# Side chains at the interface of a nanobody and Csm2

The starting design was a 120-residue nanobody modelled against Csm2, a CRISPR system Cms protein from Bacillaceae.

Target sequence: MEIKTYLNTGYFDESGNYKREIYIDWAKAIASKLKQDKMTSASIRRFYGRVRALSTMFRDEETFQRNKHELQKLIPLVYYSLQRDQANVPESFKDFLEVNVRLAEQSLKDFKAFVDHFQSVVAFFPKEDQKGRN

Starting nanobody: DVQLVESGGGLVQPGGSLRLSCAASGDSISNYYMGWYRQAPGKQRELVATINTGGKPLYADSVKGRFTISRDNAKNTVYLQMNSLRPEDTAVYYCNALREDASGIVSFYWGQGTLVTVSS

Predicted complex (target, then binder):
Amino acid sequence: MEIKTYLNTGYFDESGNYKREIYIDWAKAIASKLKQDKMTSASIRRFYGRVRALSTMFRDEETFQRNKHELQKLIPLVYYSLQRDQANVPESFKDFLEVNVRLAEQSLKDFKAFVDHFQSVVAFFPKEDQKGRN
Amino acid sequence: DVQLVESGGGLVQPGGSLRLSCAASGDSISNYYMGWYRQAPGKQRELVATINTGGKPLYADSVKGRFTISRDNAKNTVYLQMNSLRPEDTAVYYCNALREDASGIVSFYWGQGTLVTVSS
């Protein structure tokens, strides 16, 4: 699976429902790639926390369109995190955020799919494996 | 706060060059991650280049080898040298400043933008 392209057909299936893959297949694959690339549990949860806070702000489409610049701020933030002297996110996480934010800013329904997808990615990202076992 | 004013945009032919400037006031940029983003009509804003406090740059793949970001902390200014310009580089270019404080709070500042048009 290629992170830059896995969402080229969006979050919705032909029936207009969220694709099953955002909860399972893709969420597992993204979590596995991020772990392989040394993403920390603390960093992924910090970014997810910011996204979850935004979801409480976006109650309807009008509020979303008026305030979606708050979602867009994730992009300069991830580039900042990538360039820190002690980088705390890998390039694969930047790619993940770029493709998802591009979709999520289109509509509130897309943003909600992103929240669900990211939640599933975090759910597959193990906490205990980050304590230096091996 | 920091206030950012972009300049240097204009009309240029394909293959030409432009140099953008981002003049900062109200605070020193020495502790800020600085960046250039662009937005074409009907498109989403995208990264062009960033430069960290130590002067290490990062570029979007589409501009690597053609664009150079630099900072001059003494002049409180960030530059974007754009060479070998293409029609797809046509956009409004925005300067960005980002700083994280000791409490972990991140502040973002944007300029008003400067238009670059690459057209024959």
């Amino acid at each position: 699976m290629e992170i830059k392209t896995y969402l080229n057909t969006g979050y919705f299936d032909e029936s207009g429902n969220y694709k099953r893959e955002i909860y399972i297949d893709w969420a597992k694959a993204i979590a596995s790639k991020l772990k392989q690339d040394k993403m920390t549990s603390a960093s992924i949860r910090r970014f997810y926390g910011r996204v979850r806070a935004l979801s409480t702000m976006f109650r309807d489409e009008e509020t979303f369109q008026r305030n979606k610049h708050e979602l867009q701020k994730l992009i300069p933030l991830v580039y900042y995190s990538l360039q820190r002297d002690q980088a705390n996110v890998p390039e694969s996480f930047k790619d993940f955020l770029e493709v998802n934010v591009r979709l999520a800013e289109q509509s509130l329904k897309d943003f909600k799919a992103f929240v669900d997808h990211f939640q599933s990615v975090v759910a597959f990202f193990p906490k205990e494996d980050q304590k230096g076992r091996n | 706060d920091v206030q950012l004013v972009e300049s240097g945009g204009g009309l240029v032919q394909p293959g030409g060059s432009l140099r953008l400037s981002c003049a900062a006031s109200g605070d020193s940029i020495s502790n800020y991650y600085m960046g250039w983003y662009r937005q074409a009509p009907g498109k989403q804003r995208e990264l062009v280049a960033t430069i960290n406090t130590g002067g290490k740059p990062l570029y979007a793949d589409s501009v690597k080898g053609r664009f150079t970001i630099s900072r001059d902390n003494a002049k409180n200014t960030v530059y974007l040298q754009m060479n070998s310009l293409r029609p797809e580089d046509t956009a409004v270019y925005y300067c960005n400043a980002l700083r994280e404080d000791a409490s972990g709070i991140v502040s973002f500042y944007w300029g008003q933008g400067t238009l670059v048009t690459v057209s024959s």

Residues are numbered sequentially along each chain, without an antibody numbering scheme. The nanobody's CDRs and framework lay against a helical stretch of the target bearing Pro76, Leu77, Tyr79, Tyr80, Leu82 and Gln83. Further along, framework Gln44 hydrogen bonded to target Arg102 and Glu105.

All structures and binding effects here are computed predictions and may be mistaken. Each round made one nanobody substitution in the current lead, the best design up to that point.

## Round 1: p.Glu100Leu

The CDR3 substitution p.Glu100Leu was predicted to diminish binding. Glutamate had formed a salt bridge with target Arg84 and a hydrogen bond with target Tyr80. Leucine still rested against Tyr80 but could make neither polar interaction, which probably outweighed the contacts gained elsewhere.

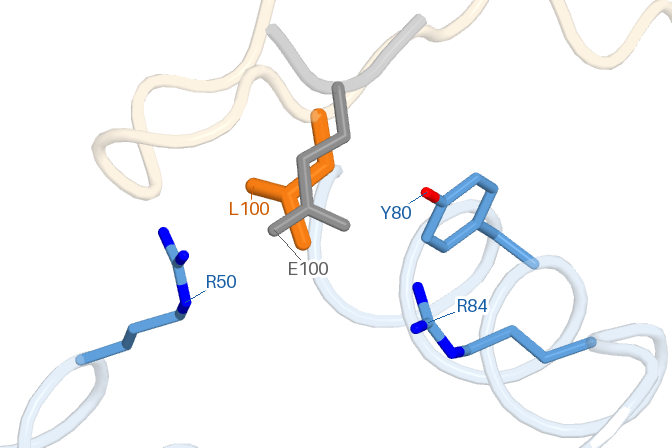
Position 100 in p.Glu100Leu, with the old side chain gray, the new one orange, and target Arg50, Tyr80 and Arg84 blue. These views use one predicted model apiece and draw its polar contacts as dashes; the text follows the consensus of the predictions, so the two can differ.

## Round 2: p.Leu98Phe

With p.Leu98Phe, also in CDR3, the nanobody was a poorer predicted binder. Leucine had sat against target Pro76 and Tyr80, and phenylalanine additionally reached Leu77. However, nanobody Glu100 lost its hydrogen bond and salt bridge, suggesting that the larger ring disturbed its neighbours.

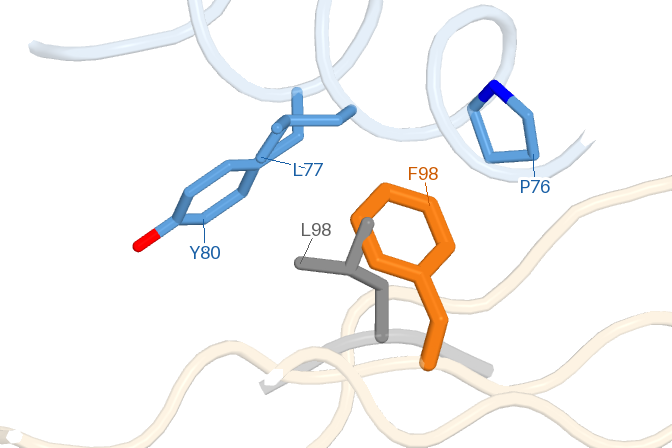
The p.Leu98Phe site with target Pro76, Leu77 and Tyr80.

## Round 3: p.Ile51Tyr

In CDR2, p.Ile51Tyr was predicted to be strongly deleterious. Isoleucine had only grazed target Gln83, and the variant could not be placed reliably, so contacts offer little explanation. This position usually faces the nanobody core, where tyrosine might not fit.

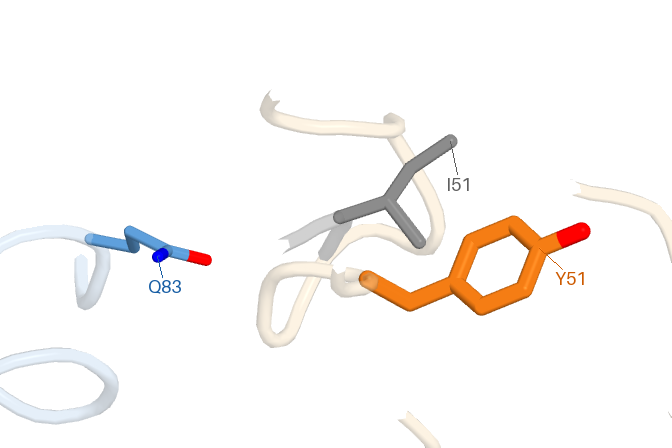
The p.Ile51Tyr site with target Gln83.

## Round 4: p.Leu98His

The p.Leu98His variant was predicted to bind far worse. No dependable model of the complex emerged. A polar imidazole was plausibly a poor replacement for leucine against the rings of target Pro76 and Tyr80.

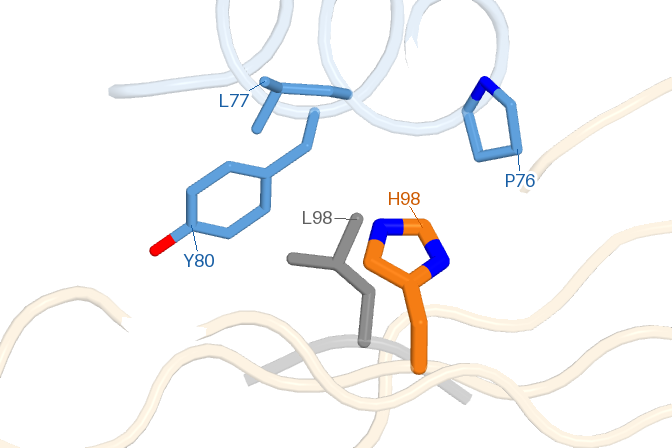
The p.Leu98His site with target Pro76, Leu77 and Tyr80.

## Round 5: p.Leu98Arg

At the same position, p.Leu98Arg was predicted to destabilize the complex severely. The binding arrangement was again uncertain. Taken together, the three replacements suggested that this nonpolar patch suited a compact aliphatic side chain, tolerating extra bulk poorly and polarity or charge even less.

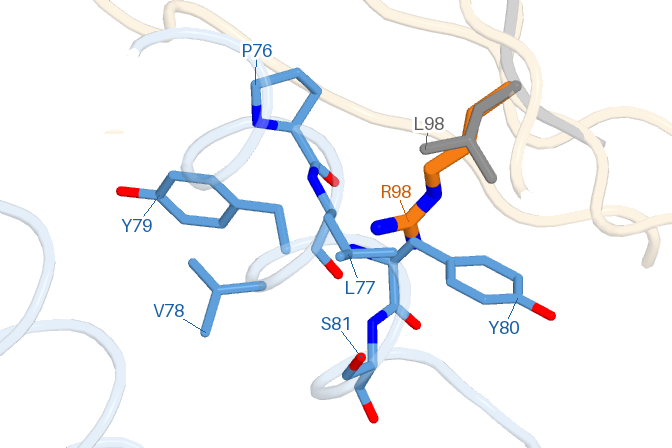
The p.Leu98Arg variant laid onto the earlier design's pose, with target residues Pro76 through Ser81.

## Round 6: p.Asn52Leu

The CDR2 substitution p.Asn52Leu gave a poorer predicted binder. Asparagine had hydrogen bonded to the backbone of target Gln83, whereas leucine could only lean on that residue. Nanobody Tyr33 gained bonds to the target backbone, but Glu100 lost its bond to Tyr80. Removing the amide probably contributed to the decline.

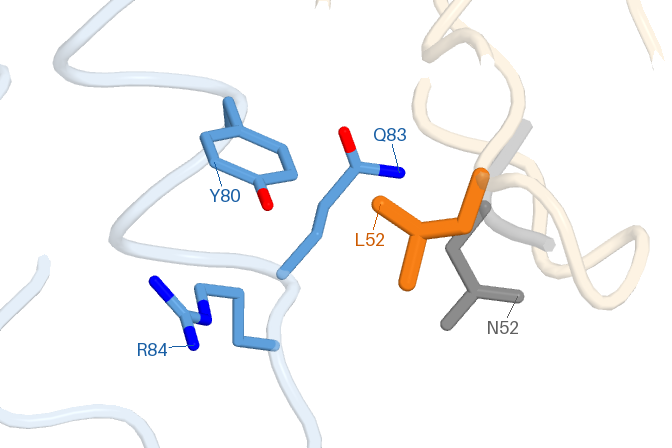
The p.Asn52Leu site with target Tyr80, Gln83 and Arg84.

## Round 7: p.Phe108Pro

Near the end of CDR3, p.Phe108Pro was predicted to diminish binding sharply. Phenylalanine had covered target Lys73, Pro76 and Leu77, while the variant had no trustworthy placement. Proline restricts the backbone and lacks an amide hydrogen, so it may have distorted the loop.

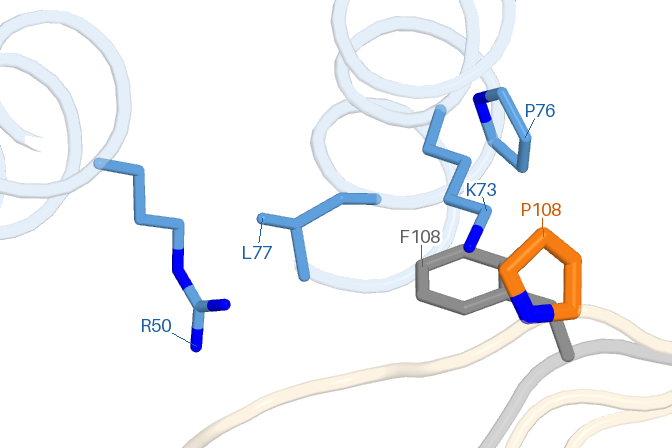
The p.Phe108Pro site with target Arg50, Lys73, Pro76 and Leu77.

## Round 8: p.Asn52Val

A much poorer predicted binder resulted from p.Asn52Val. Its contacts could not be established with confidence. Like leucine, valine lacks a side-chain donor for the backbone of target Gln83, and its branching close to the main chain may also have strained CDR2.

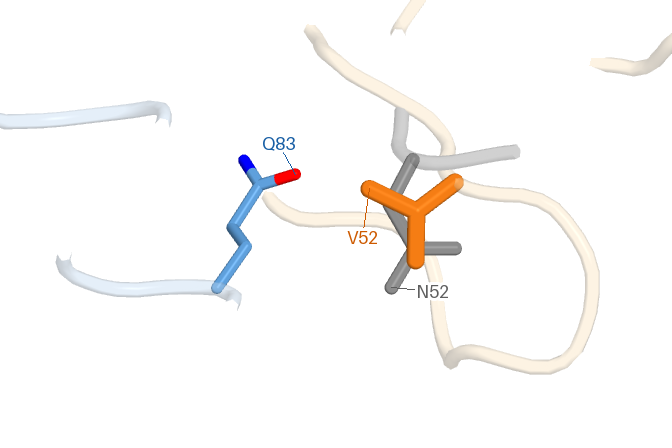
The p.Asn52Val site with target Gln83.

## Round 9: p.Tyr33Trp

In CDR1, p.Tyr33Trp was predicted to be deleterious. Tyrosine had lain against target Tyr80 and Gln83. Tryptophan added Tyr79, but nanobody Leu58 lost touch with target Leu82. The indole may have been too large for the space.

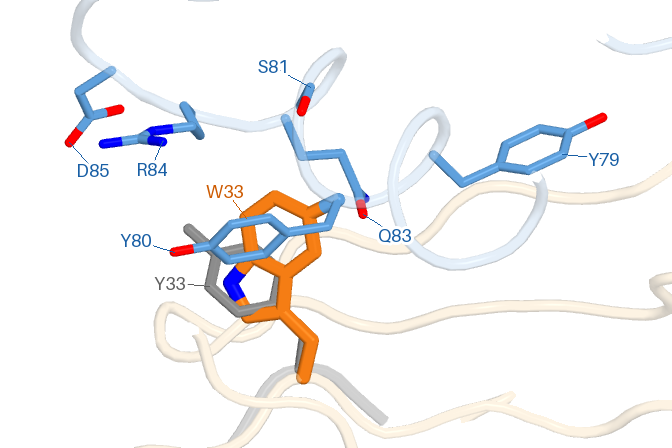
The p.Tyr33Trp site with target Tyr79, Tyr80, Gln83, Arg84 and their neighbours.

## Round 10: p.Glu100Ala

Carrying p.Glu100Ala, the nanobody was predicted to bind far worse. Alanine still touched target Tyr80 but, like leucine, gave up the hydrogen bond to it and the salt bridge to Arg84. Its smaller nonpolar surface may explain the steeper decline. The starting design was still the current lead.

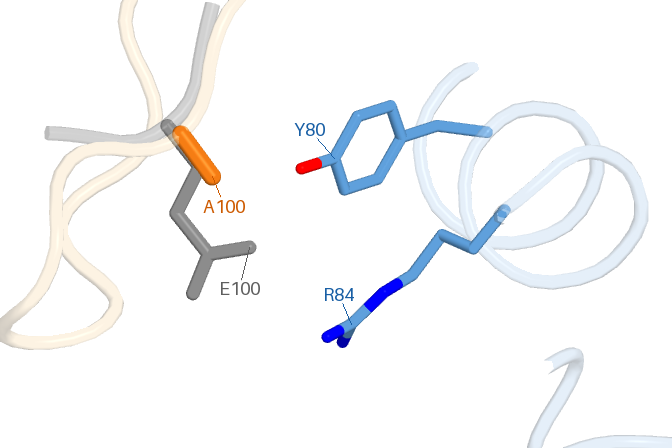
The p.Glu100Ala site with target Tyr80 and Arg84.

## Round 11: p.Phe108Val

The substitution p.Phe108Val was predicted to boost binding, and the variant became the current lead. Valine kept contact with target Lys73 and Pro76 but no longer reached Leu77. Meanwhile, nanobody Tyr33 settled against target Tyr79, hydrogen bonding to its backbone and to Gln83. A smaller side chain may have let the nanobody seat better without proline's backbone constraints.

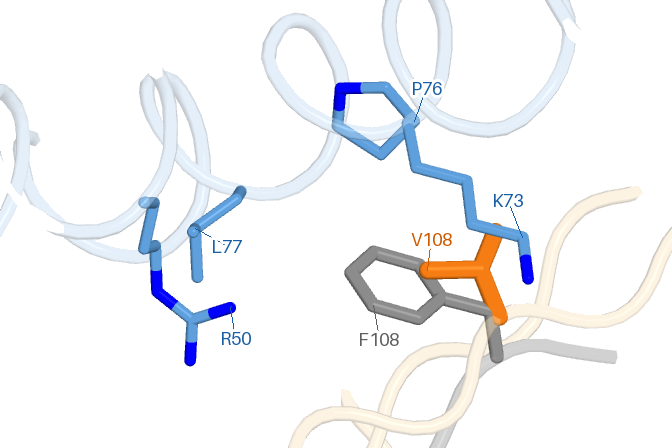
The p.Phe108Val site with target Arg50, Lys73, Pro76 and Leu77.

## Round 12: p.Gly104Ile

Within CDR3, p.Gly104Ile was predicted to destabilize the complex greatly. Isoleucine retained glycine's backbone hydrogen bond to target Arg50 and added packing there. Contacts shifted elsewhere, however: nanobody Gly35 and Thr50 met target Tyr80, while Tyr33 lost its recent gains. The loop may have needed glycine's flexibility or small size.

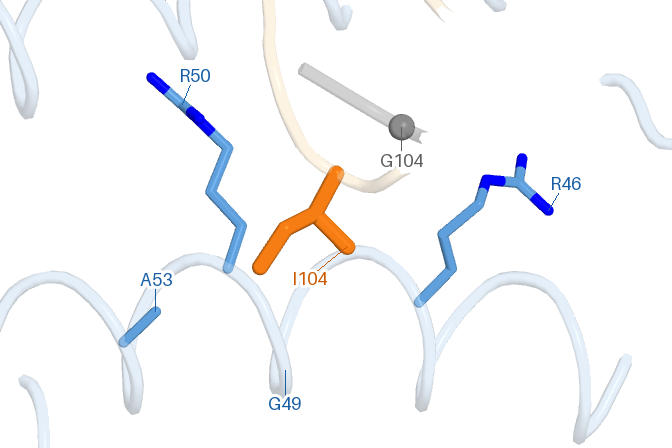
The p.Gly104Ile site, with the old binder laid onto the new pose, near target Arg46, Gly49, Arg50 and Ala53.

## Round 13: p.Tyr33Phe

With p.Tyr33Phe, the nanobody was a better predicted binder, and this version became the current lead alongside the retained Val108. Phenylalanine preserved packing with target Tyr79, Tyr80 and Gln83 while giving up the hydrogen bonds. Nanobody Asn52 bonded to the Gln83 backbone in the new model. The ring's fit apparently mattered more than a hydroxyl, which is costly to strip of water.

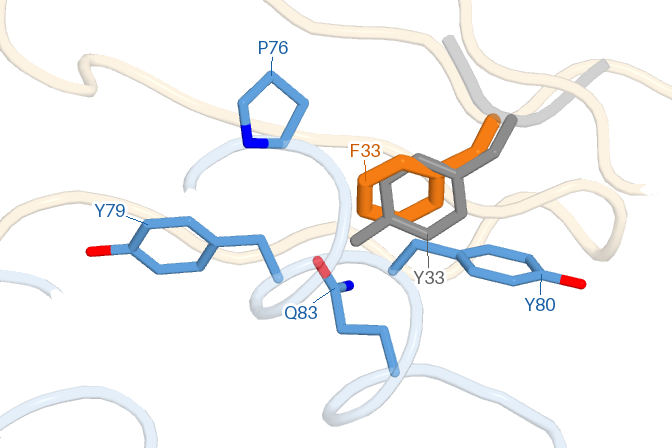
The p.Tyr33Phe site with target Pro76, Tyr79, Tyr80 and Gln83.

## Round 14: p.Leu58Tyr

The CDR2 substitution p.Leu58Tyr was predicted to stabilize the complex and was carried forward. In the current lead, leucine had touched target Tyr79 and Gln83. Tyrosine kept both, extended to Leu82 and Glu91, and hydrogen bonded to Glu91 and Lys94. Its ring and hydroxyl seemed well matched to a nonpolar surface with a charged rim.

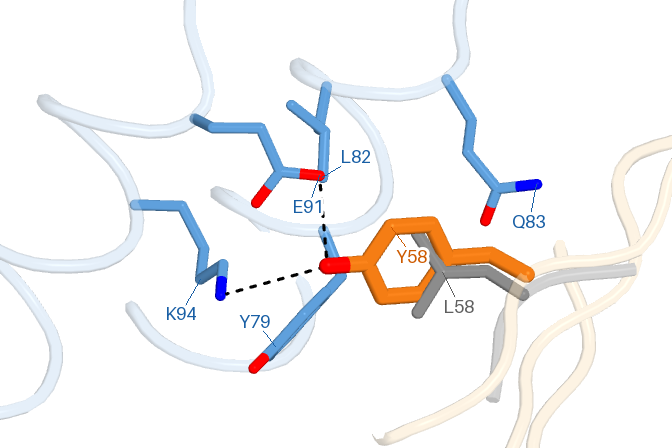
The p.Leu58Tyr site with target Tyr79, Leu82, Gln83, Glu91 and Lys94.

## Round 15: p.Tyr58His

The p.Tyr58His variant was predicted to bind worse than the current lead. Histidine stayed against target Tyr79 and hydrogen bonded to Gln83, but lost Leu82, Glu91 and Lys94. Nanobody Lys56 also lost its backbone bond to Gln83. Like leucine, histidine was probably too short to reach the charged pair.

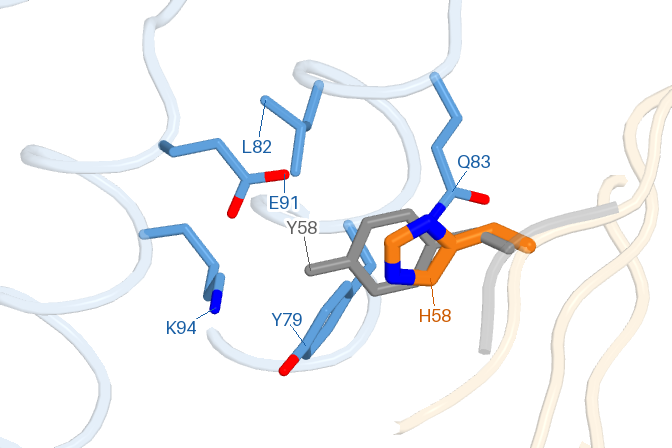
The p.Tyr58His site with target Tyr79, Leu82, Gln83, Glu91 and Lys94.

## Round 16: p.Val106Ile

In CDR3, p.Val106Ile was predicted to be roughly neutral, and valine stayed. Both side chains rested on target Leu77, so the extra carbon found no new partner. Nanobody Gly104 lost its backbone bond to target Arg50 with little apparent consequence.

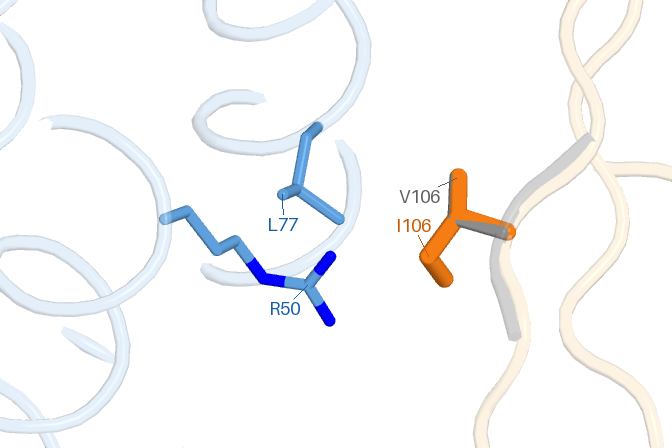
The p.Val106Ile site with target Arg50 and Leu77.

## Round 17: p.Phe33Trp

The substitution p.Phe33Trp was predicted to be highly deleterious. Tryptophan kept target Tyr80 and Gln83 but exchanged Tyr79 for Arg84. Nanobody Asn52 and Lys56 lost their bonds to Gln83, and Tyr58 no longer packed against Glu91. As in round 9, the larger ring seemed to displace CDR2 contacts.

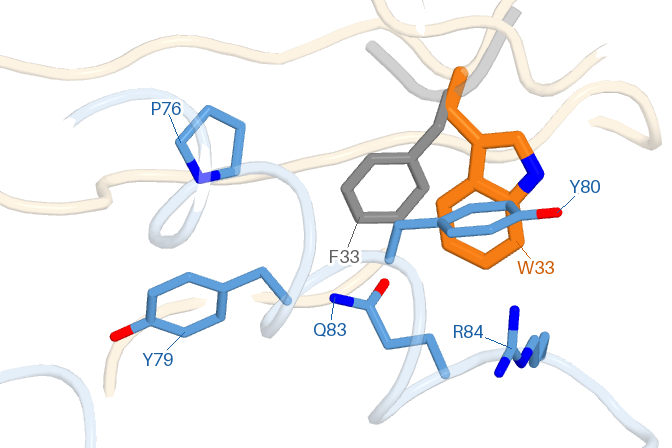
The p.Phe33Trp site with target Pro76, Tyr79, Tyr80, Gln83 and Arg84.

## The final design and the target's preferences

The best design carried p.Tyr33Phe + p.Leu58Tyr + p.Phe108Val. It was a far better predicted binder than the starting nanobody, with a confidently modelled interface.

Final nanobody: DVQLVESGGGLVQPGGSLRLSCAASGDSISNYFMGWYRQAPGKQRELVATINTGGKPYYADSVKGRFTISRDNAKNTVYLQMNSLRPEDTAVYYCNALREDASGIVSVYWGQGTLVTVSS

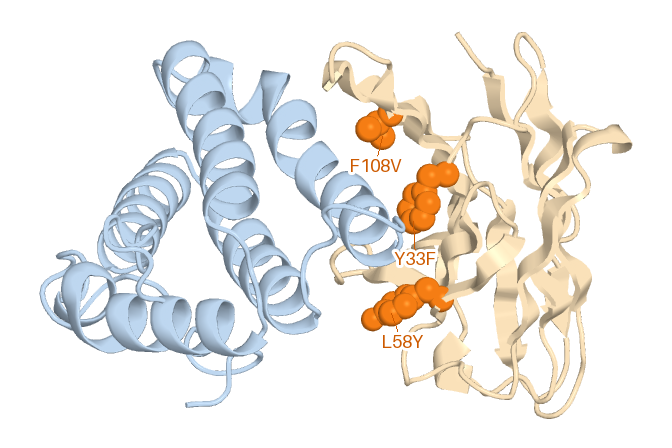
The whole final complex, with the target pale blue, the nanobody pale orange, and side chains that differ from the start as orange spheres.

The predictions favored closely fitting nonpolar side chains along the target helix: phenylalanine at nanobody position 33 against Tyr79 and Tyr80, leucine at 98 against Pro76, Leu77 and Tyr80, and valine at 108 beside Lys73. Valine or isoleucine served about equally at 106.

Around that core, they favored polar groups that reached their partners: nanobody Asn52 for the target's Gln83 backbone, Glu100 for its Tyr80 and Arg84, and Tyr58 for its Glu91 and Lys94. Nanobody Gln44, Thr50 and Lys56 also supplied hydrogen bonds but were never varied.

The predictions argued against tryptophan at 33, tyrosine at 51, isoleucine at 104, proline at 108, bulkier or polar residues at 98, and nonpolar replacements at 52 and 100. Touching more of the target was often not enough when neighbouring interactions were lost.